Side-chain edits in a nanobody directed against a Phyllobacteriaceae response regulator

The site on this response regulator from Phyllobacteriaceae mixes acidic, basic and hydrophobic side chains across strands, helices and loops. A binder must displace water from the nonpolar groups without burying the neighbouring charges unpaired. All structures and outcomes described here were computed predictions, untested by experiment.

Target sequence: MLDGLRILILEDEFLIAMDVEQLCRDHGAGEVVILKSLDEAGSDPDRFRVFDVAVIDVMLSGASTFDFAKGLRGLGVPFVFATGYSDFEHLSREFPTVRVVGKPYSGSLLVEALLHAVKQAAGDPMAG

Starting nanobody (VHH) sequence: EVQLVESGGGLVQAGGSLRLSCAASGFTSNFYVEGWYRQAPGKQRVVVASISDRGRIFYSNSVKGRFTISRDNAKNTVYLQMNSLKPEDTAVYYCAKIEYATGSTTFDDKEYWGQGTQVTVSS

Computed backbone of the complex, before any changes:
Amino acid sequence: MLDGLRILILEDEFLIAMDVEQLCRDHGAGEVVILKSLDEAGSDPDRFRVFDVAVIDVMLSGASTFDFAKGLRGLGVPFVFATGYSDFEHLSREFPTVRVVGKPYSGSLLVEALLHAVKQAAGDPMAG
Amino acid sequence: EVQLVESGGGLVQAGGSLRLSCAASGFTSNFYVEGWYRQAPGKQRVVVASISDRGRIFYSNSVKGRFTISRDNAKNTVYLQMNSLKPEDTAVYYCAKIEYATGSTTFDDKEYWGQGTQVTVSS
Repeated sequence: MLDGLRILILEDEFLIAMDVEQLCRDHGAGEVVILKSLDEAGSDPDRFRVFDVAVIDVMLSGASTFDFAKGLRGLGVPFVFATGYSDFEHLSREFPTVRVVGKPYSGSLLVEALLHAVKQAAGDPMAG
Repeated sequence: EVQLVESGGGLVQAGGSLRLSCAASGFTSNFYVEGWYRQAPGKQRVVVASISDRGRIFYSNSVKGRFTISRDNAKNTVYLQMNSLKPEDTAVYYCAKIEYATGSTTFDDKEYWGQGTQVTVSS
């Protein structure tokens, strides 16, 4: 259960973003915020420290989200990748401890991946 | 409206200590991050340390182990204890608070900044 977690969703496809939001809220999420573009994210990732976990599409409107993800990693904000692409080897190389959930995914797989990320961060000594 | 009042800056020798305070007044969301940024001459403003409403703390690598951020919720005040100061820490230090809308899926935040306080560390 995502009881009271604050979840950031980085997804530009409206219906997918809404489905993920509803899934999170149905499992008890407290706040769910959707970013539809990297322009909305801006250049200062510190503003996202308030979130407990993020779901990040690997590509957003044709642009890679890797720099944003590296920003979150530097801040100790856990995340999972959600993608329709099958290039898991490249993702594993850049982000070896981050789960990737392939689209279309089951709700249980996504929720399980989010909970795993939160647990991993709670034990992770990553310097802020 | 949220207002931030900084205090505690000054001139100190290397190896010394300073404690910065940032008193916030006005209404606030329960969904926020606040903390300290600094801007050295000719450089961009960068985050030093921050703390969320739920107590999650971040330190930049350059200050980790030397600086401590804390919050007194009763006084609505954030502190930055700066120990083992180095000349490289010389900068204008800004208190900042970023509040987020609650109950909305739209990302909507507001930034509030103090006027800054000078910290000068002599060698």

Residues were numbered sequentially along each chain, without an antibody numbering scheme. Each candidate was made from, and compared with, the best design at that point, termed the parent sequence. All edited residues belonged to the binder.

The first candidate combined Thr102 to Ala with Phe107 to Ser in CDR3. Thr102 had grazed target Glu31, while Phe107 had rested against target Val33, Leu35, Arg47 and Phe48. In short, predicted binding was far worse. The complex could not be placed reliably. Loss of a large hydrophobic side chain was a likely cause, although the edits were not separated.

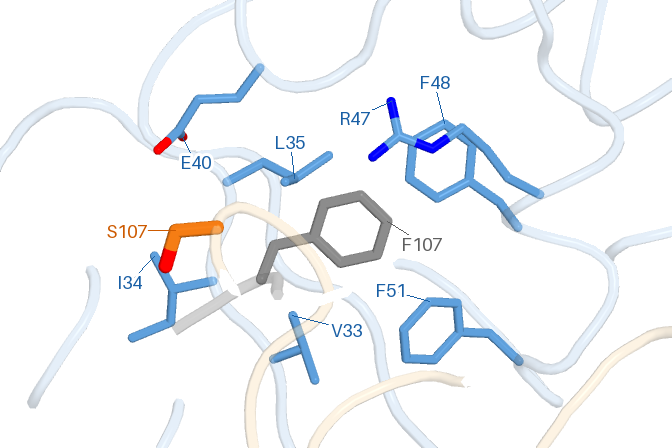
Phe107 to Ser, laid onto the parent pose near target Val33, Leu35 and Phe48, with the old side chain gray, the new one orange and target residues blue. Throughout, dashed lines are the polar contacts of just the one model drawn; the text counts only contacts that most of the models share.

The next candidate paired Phe107 to Leu, at the same patch, with Glu111 to Lys, at a CDR3 position lacking steady target contact. The predicted binding outlook was positive. Leu107 kept the old contacts and added target Phe51, while Lys111 formed salt bridges with target Asp44 and Asp46. Either the fit of leucine or a positive charge beside two carboxylates could have helped. Both edits entered the parent sequence.

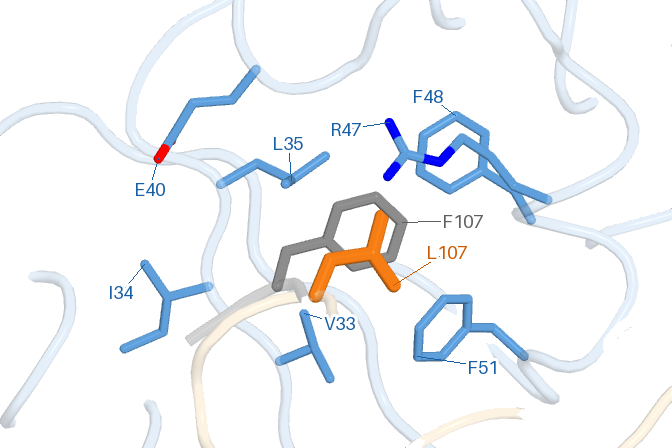
Phe107 to Leu beside target Val33, Leu35, Arg47, Phe48 and Phe51.

Arg54 to Thr in CDR2 was tried with Leu107 to Glu. Arg54 had bridged to target Asp52 and hydrogen-bonded to the target Gly4 backbone, despite lying near the like charge of target Arg6; Leu107 had covered the hydrophobic patch. With these edits in place, the nanobody was predicted to bind less well. The pose shifted, Thr54 touched Arg6 and hydrogen-bonded to Asp52, and Glu107 scarcely reached the target. A carboxylate was probably ill suited to the patch, though the lost salt bridge may also have mattered.

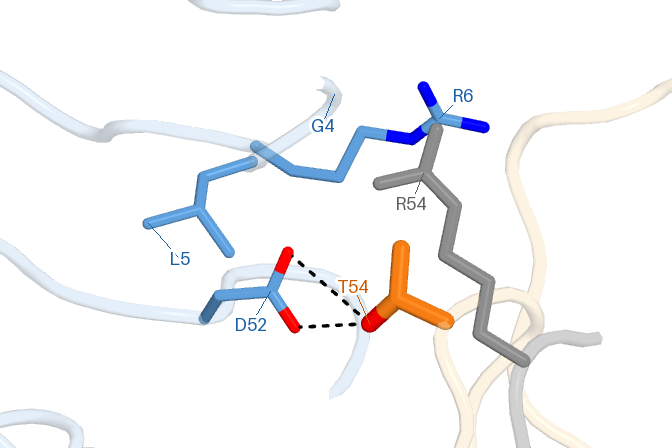
Arg54 to Thr beside target Gly4, Arg6 and Asp52.

Ser104 to Asn altered a CDR3 residue that only brushed target Glu31, Val32 and Val33. Introduced into the binder, it left the predicted affinity about the same. Asn104 was equally peripheral, suggesting that both polar side chains mostly faced water. The edit was not retained.

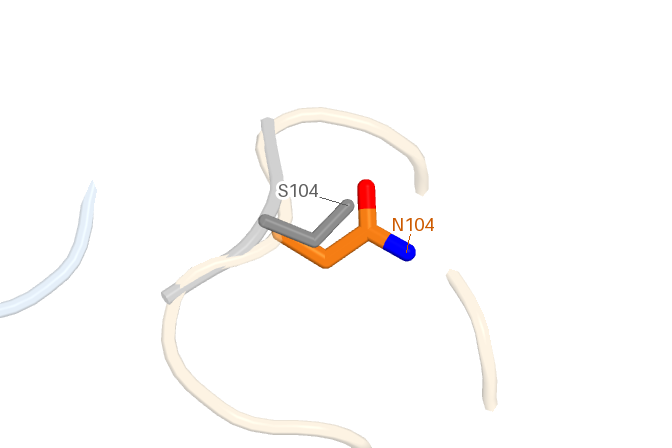
Ser104 to Asn, with no target residue near enough to be drawn.

Asn30 to Ser in CDR1 came with Arg56 to Lys in CDR2. The Asn30 backbone had hydrogen-bonded to target Arg6, and Arg56 to the target backbone at Arg49, Phe51 and Gly76. The model indicated improved binding. Ser30 only grazed Arg6, and Lys56 kept the bonds to Arg49 and Phe51 but not Gly76, so the contacts did not explain the gain. Both edits were carried forward.

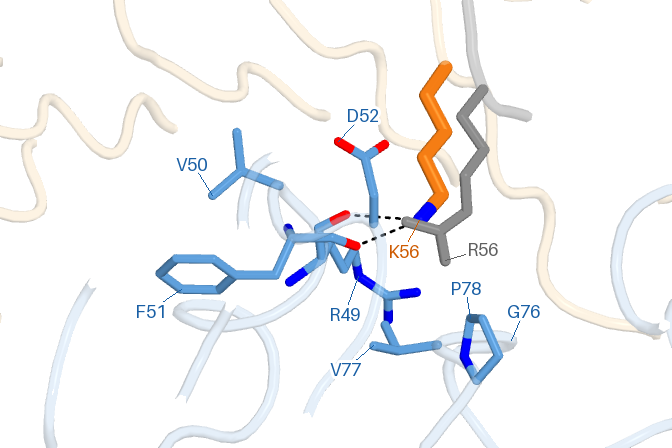
Arg56 to Lys beside target Arg49, Phe51, Asp52 and Gly76.

Lys56 to His then replaced the side chain bonded to the backbone of target Arg49 and Phe51. The computed call was that binding went down. His56 lost those bonds and made only marginal contact with target Asp52. Shorter and mostly neutral, histidine probably could not reach carbonyls accessible to both lysine and arginine.

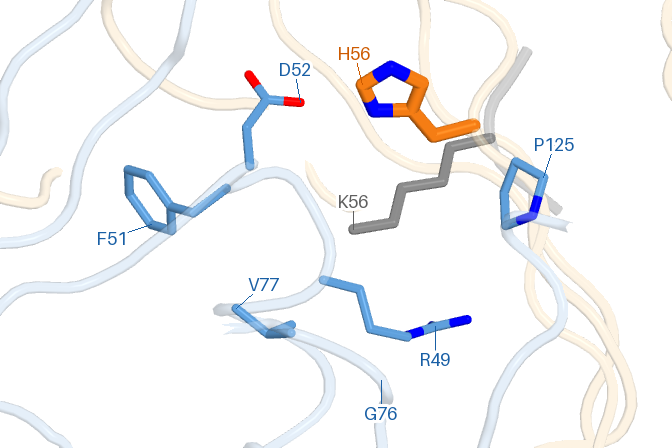
Lys56 to His beside target Arg49, Phe51 and Asp52.

Asp53 to Glu and Arg54 to Tyr changed adjacent CDR2 residues that had formed salt bridges with target Arg6 and Asp52, respectively. In a word, the prediction was worse. Glu53 preserved its bridge, whereas Tyr54 lay against Arg6 and hydrogen-bonded to Asp52, without the bond to target Gly4. Replacing an ion pair with a neutral contact may have been costly, but the longer acid could have contributed.

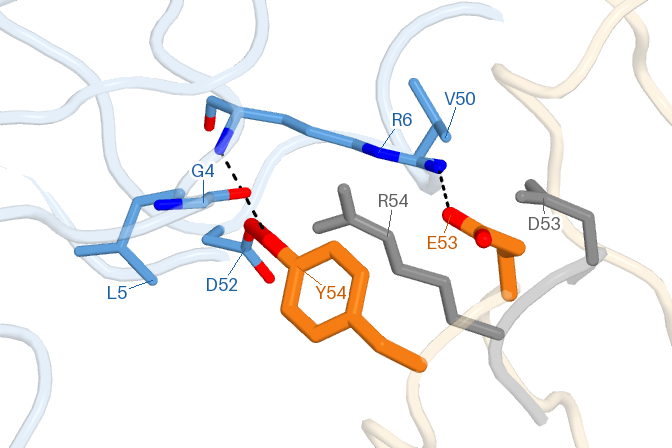
Asp53 to Glu and Arg54 to Tyr beside target Gly4, Arg6 and Asp52.

Ser30 to Arg was combined with Ile98 to Phe in CDR3. Ser30 had skimmed target Arg6, and Ile98 had leaned on target Asp46. The modelled outlook for binding was strongly negative. Arg30 remained marginal and Phe98 met target Arg47, while binder Tyr100 lost both its packing and its hydrogen bond to that residue. The added ring may have crowded out Tyr100, although repulsion between Arg30 and target Arg6 was also possible.

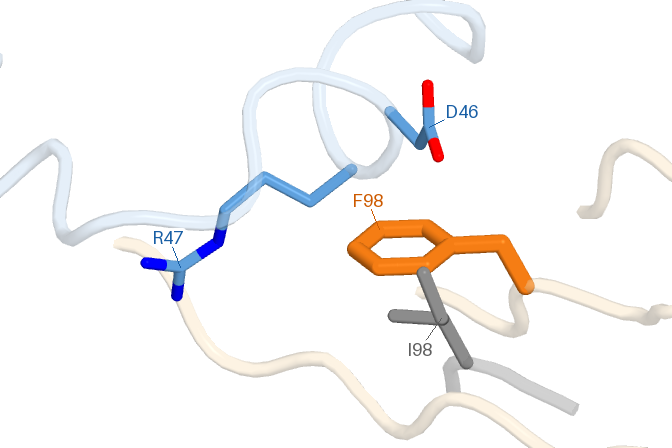
Ile98 to Phe beside target Asp46 and Arg47.

Another candidate joined Arg54 to Tyr with Phe58 to Gln in CDR2. Arg54 had engaged target Gly4, Arg6 and Asp52, and Phe58 had lain against target Arg49. With this pair in place, the nanobody was expected to bind far less well. Tyr54 contacted only Arg6, and Gln58 exchanged the Arg49 contact for a hydrogen bond to the target Leu75 backbone. That bond presumably could not offset the combined loss of a salt bridge and aromatic packing.

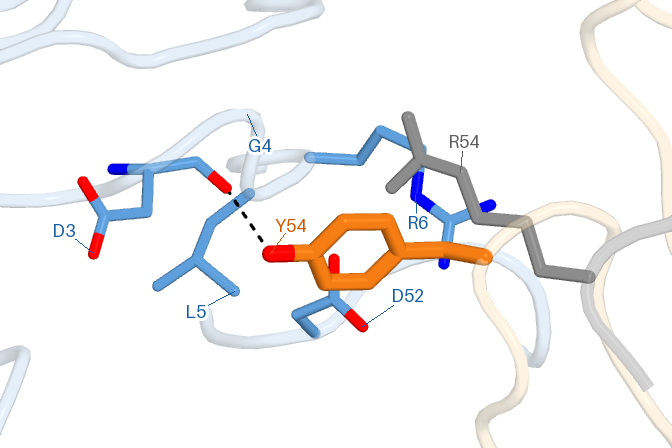
Arg54 to Tyr beside target Asp3, Gly4, Arg6 and Asp52.

Tyr100 to Pro and Lys111 to Thr both fell in CDR3. Tyr100 had covered target Arg47 and Val50 and hydrogen-bonded to the Arg47 backbone, while Lys111 had paired with target Asp44. Introduced together, the edits severely compromised the predicted affinity. No dependable binding geometry emerged. Proline lacks the aromatic ring and hydroxyl and may have distorted the loop, while threonine removed a charge; their shares were unresolved.

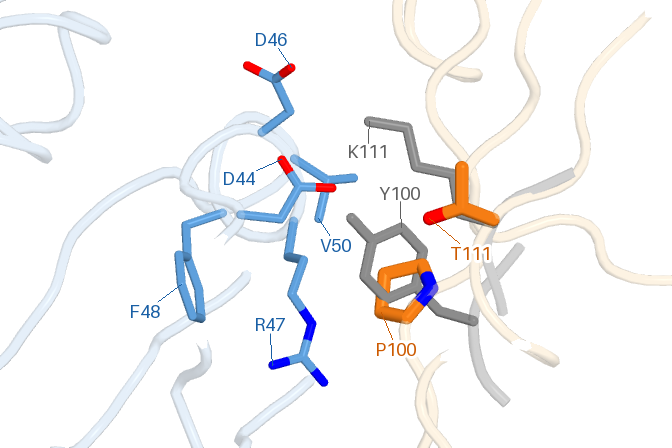
Tyr100 to Pro and Lys111 to Thr, laid onto the parent pose near target Asp44, Arg47 and Val50.

Tyr32 to Leu changed a CDR1 residue in only slight contact with target Val50. The model returned greatly impaired binding. Leu32 settled against target Arg6, but neighbouring binder Phe31 lost its contacts with target Arg6, Glu31 and Val50. Tyr32 therefore seemed to act indirectly, perhaps by holding the loop so that Phe31 faced the target.

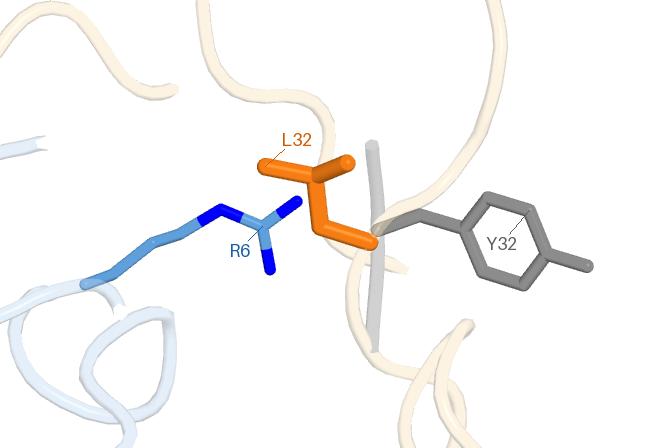
Tyr32 to Leu near target Arg6, with the old binder laid onto the new pose.

Thr105 to Trp enlarged a CDR3 residue that had touched target Glu21 and shared a backbone-to-backbone hydrogen bond with target Ile34. Here the prediction was that binding fell. Trp105 kept that bond, hydrogen-bonded to Glu21 and packed against target Phe14, Met18 and Ile34, but binder Leu107 lost contact with target Leu35. Accommodating the indole may have disturbed the loop enough to outweigh the added contacts.

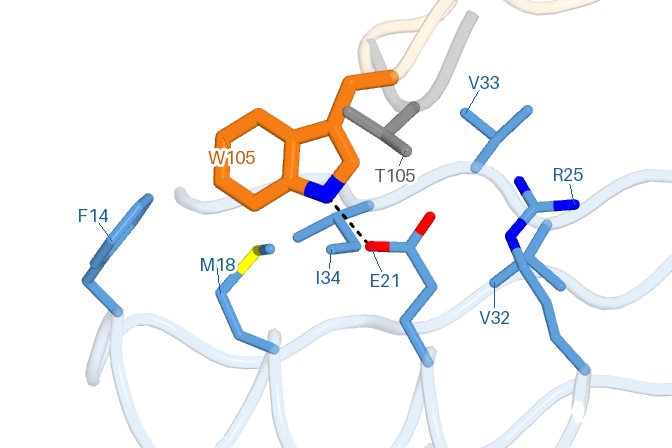
Thr105 to Trp beside target Phe14, Met18, Glu21 and Ile34.

Asp53 to Glu was next paired with Leu107 to Ile. Asp53 had bridged to target Arg6, and Leu107 had spanned the hydrophobic patch as far as target Phe51. Summed up in a word, computed binding was weaker. The salt bridge survived, but Ile107 missed Phe51. Branching nearer the backbone may have fitted the patch less well, although Glu53, present in both this and an earlier weaker candidate, could also have been responsible.

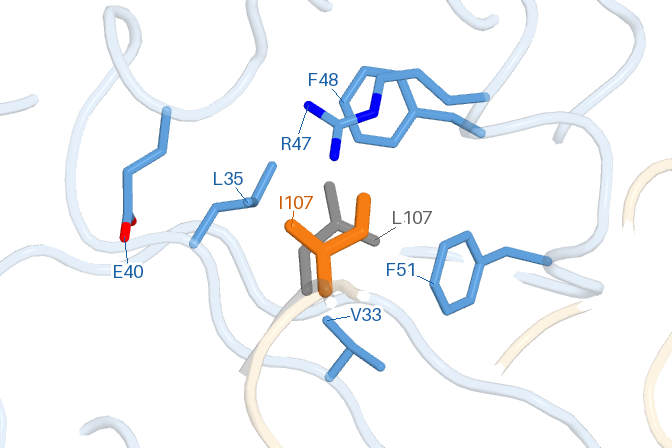
Leu107 to Ile beside target Val33, Leu35, Phe48 and Phe51.

Thr106 to Met affected a CDR3 residue lightly touching target Val33 and Ile34. The predicted binding outlook was roughly neutral. Met106 made the same faint contacts, probably because its extra length pointed away from the target. The parent sequence stayed unchanged.

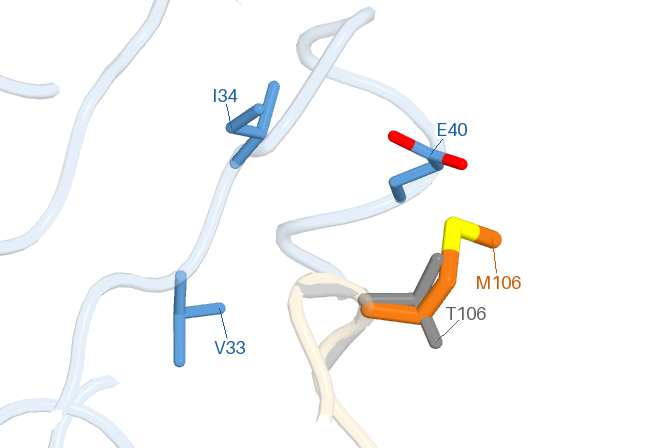
Thr106 to Met beside target Val33, Ile34 and Glu40.

Ser52 to Thr added a methyl group to a CDR2 residue with no persistent target contact. With this edit in place, the nanobody was predicted to bind better. Thr52 packed against target Val50, although binder Lys56 lost its bond to the target Phe51 backbone. The methyl plausibly filled a small gap beside the valine, and the edit joined the parent sequence.

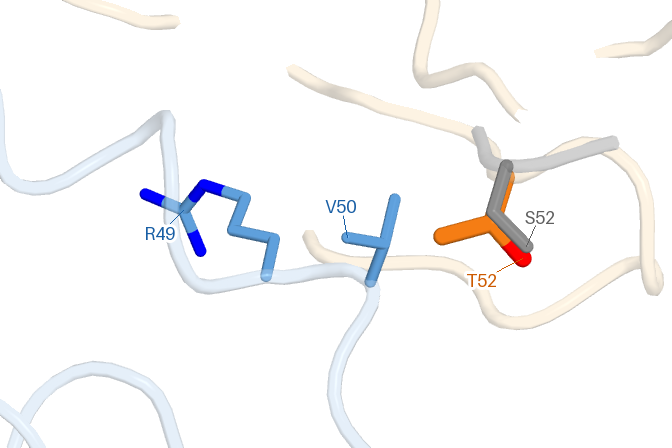
Ser52 to Thr beside target Arg49 and Val50.

Ile98 to Asp was tried with Lys111 to Asn. Ile98 had rested on target Asp46, and Lys111 had bridged to target Asp44. Once introduced, these edits gave a much lower predicted affinity. Asp98 only grazed target Arg47, Asn111 had no stable partner, and binder Thr52, Tyr100 and Leu107 each lost packing. Adding an acid while removing a base probably clashed electrostatically with this acidic stretch of the target. Neither edit was kept.

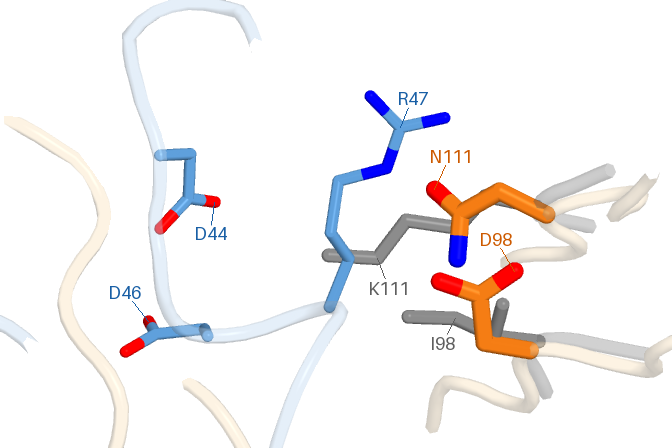
Ile98 to Asp and Lys111 to Asn beside target Asp44, Asp46 and Arg47.

The best design overall carried Asn30 to Ser, Ser52 to Thr, Arg56 to Lys, Phe107 to Leu and Glu111 to Lys. It was predicted to bind far better than the starting nanobody, with a confidently modelled interface.

Final sequence: EVQLVESGGGLVQAGGSLRLSCAASGFTSSFYVEGWYRQAPGKQRVVVASITDRGKIFYSNSVKGRFTISRDNAKNTVYLQMNSLKPEDTAVYYCAKIEYATGSTTLDDKKYWGQGTQVTVSS

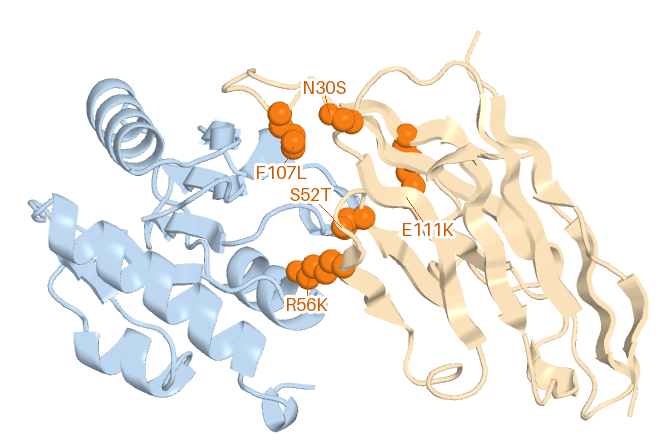
The final complex, with the target pale blue, the binder pale orange and side chains differing from the start shown as orange spheres.

Taken together, the predictions favored closely fitted hydrophobic contacts bordered by complementary charges. Binder Leu107 covered target Val33, Leu35, Phe48 and Phe51, and the small, branched Thr52 met target Val50. Aromatic binder residues supplied further packing: Phe31 against target Arg6, Phe58 against target Arg49 and Tyr100 against target Arg47, with binder Tyr32 apparently supporting CDR1. The preferred binder charges were acids at 53 and 109, facing target Arg6 and Arg47, and bases at 54 and 111, facing target Asp52 and Asp44. A compact Thr105 suited the backbone pairing with target Ile34, while binder positions 104 and 106 tolerated the edits tried.

As single edits, leucine at binder position 32, histidine in place of lysine at 56 and tryptophan at 105 were disfavored. Less certainly, because the edits came in pairs, the predictions also argued against polar residues or isoleucine at 107, an aromatic or acidic residue at 98, a longer acid at 53, and removal of the rings at 58 and 100 or the positive charges at 54 and 111.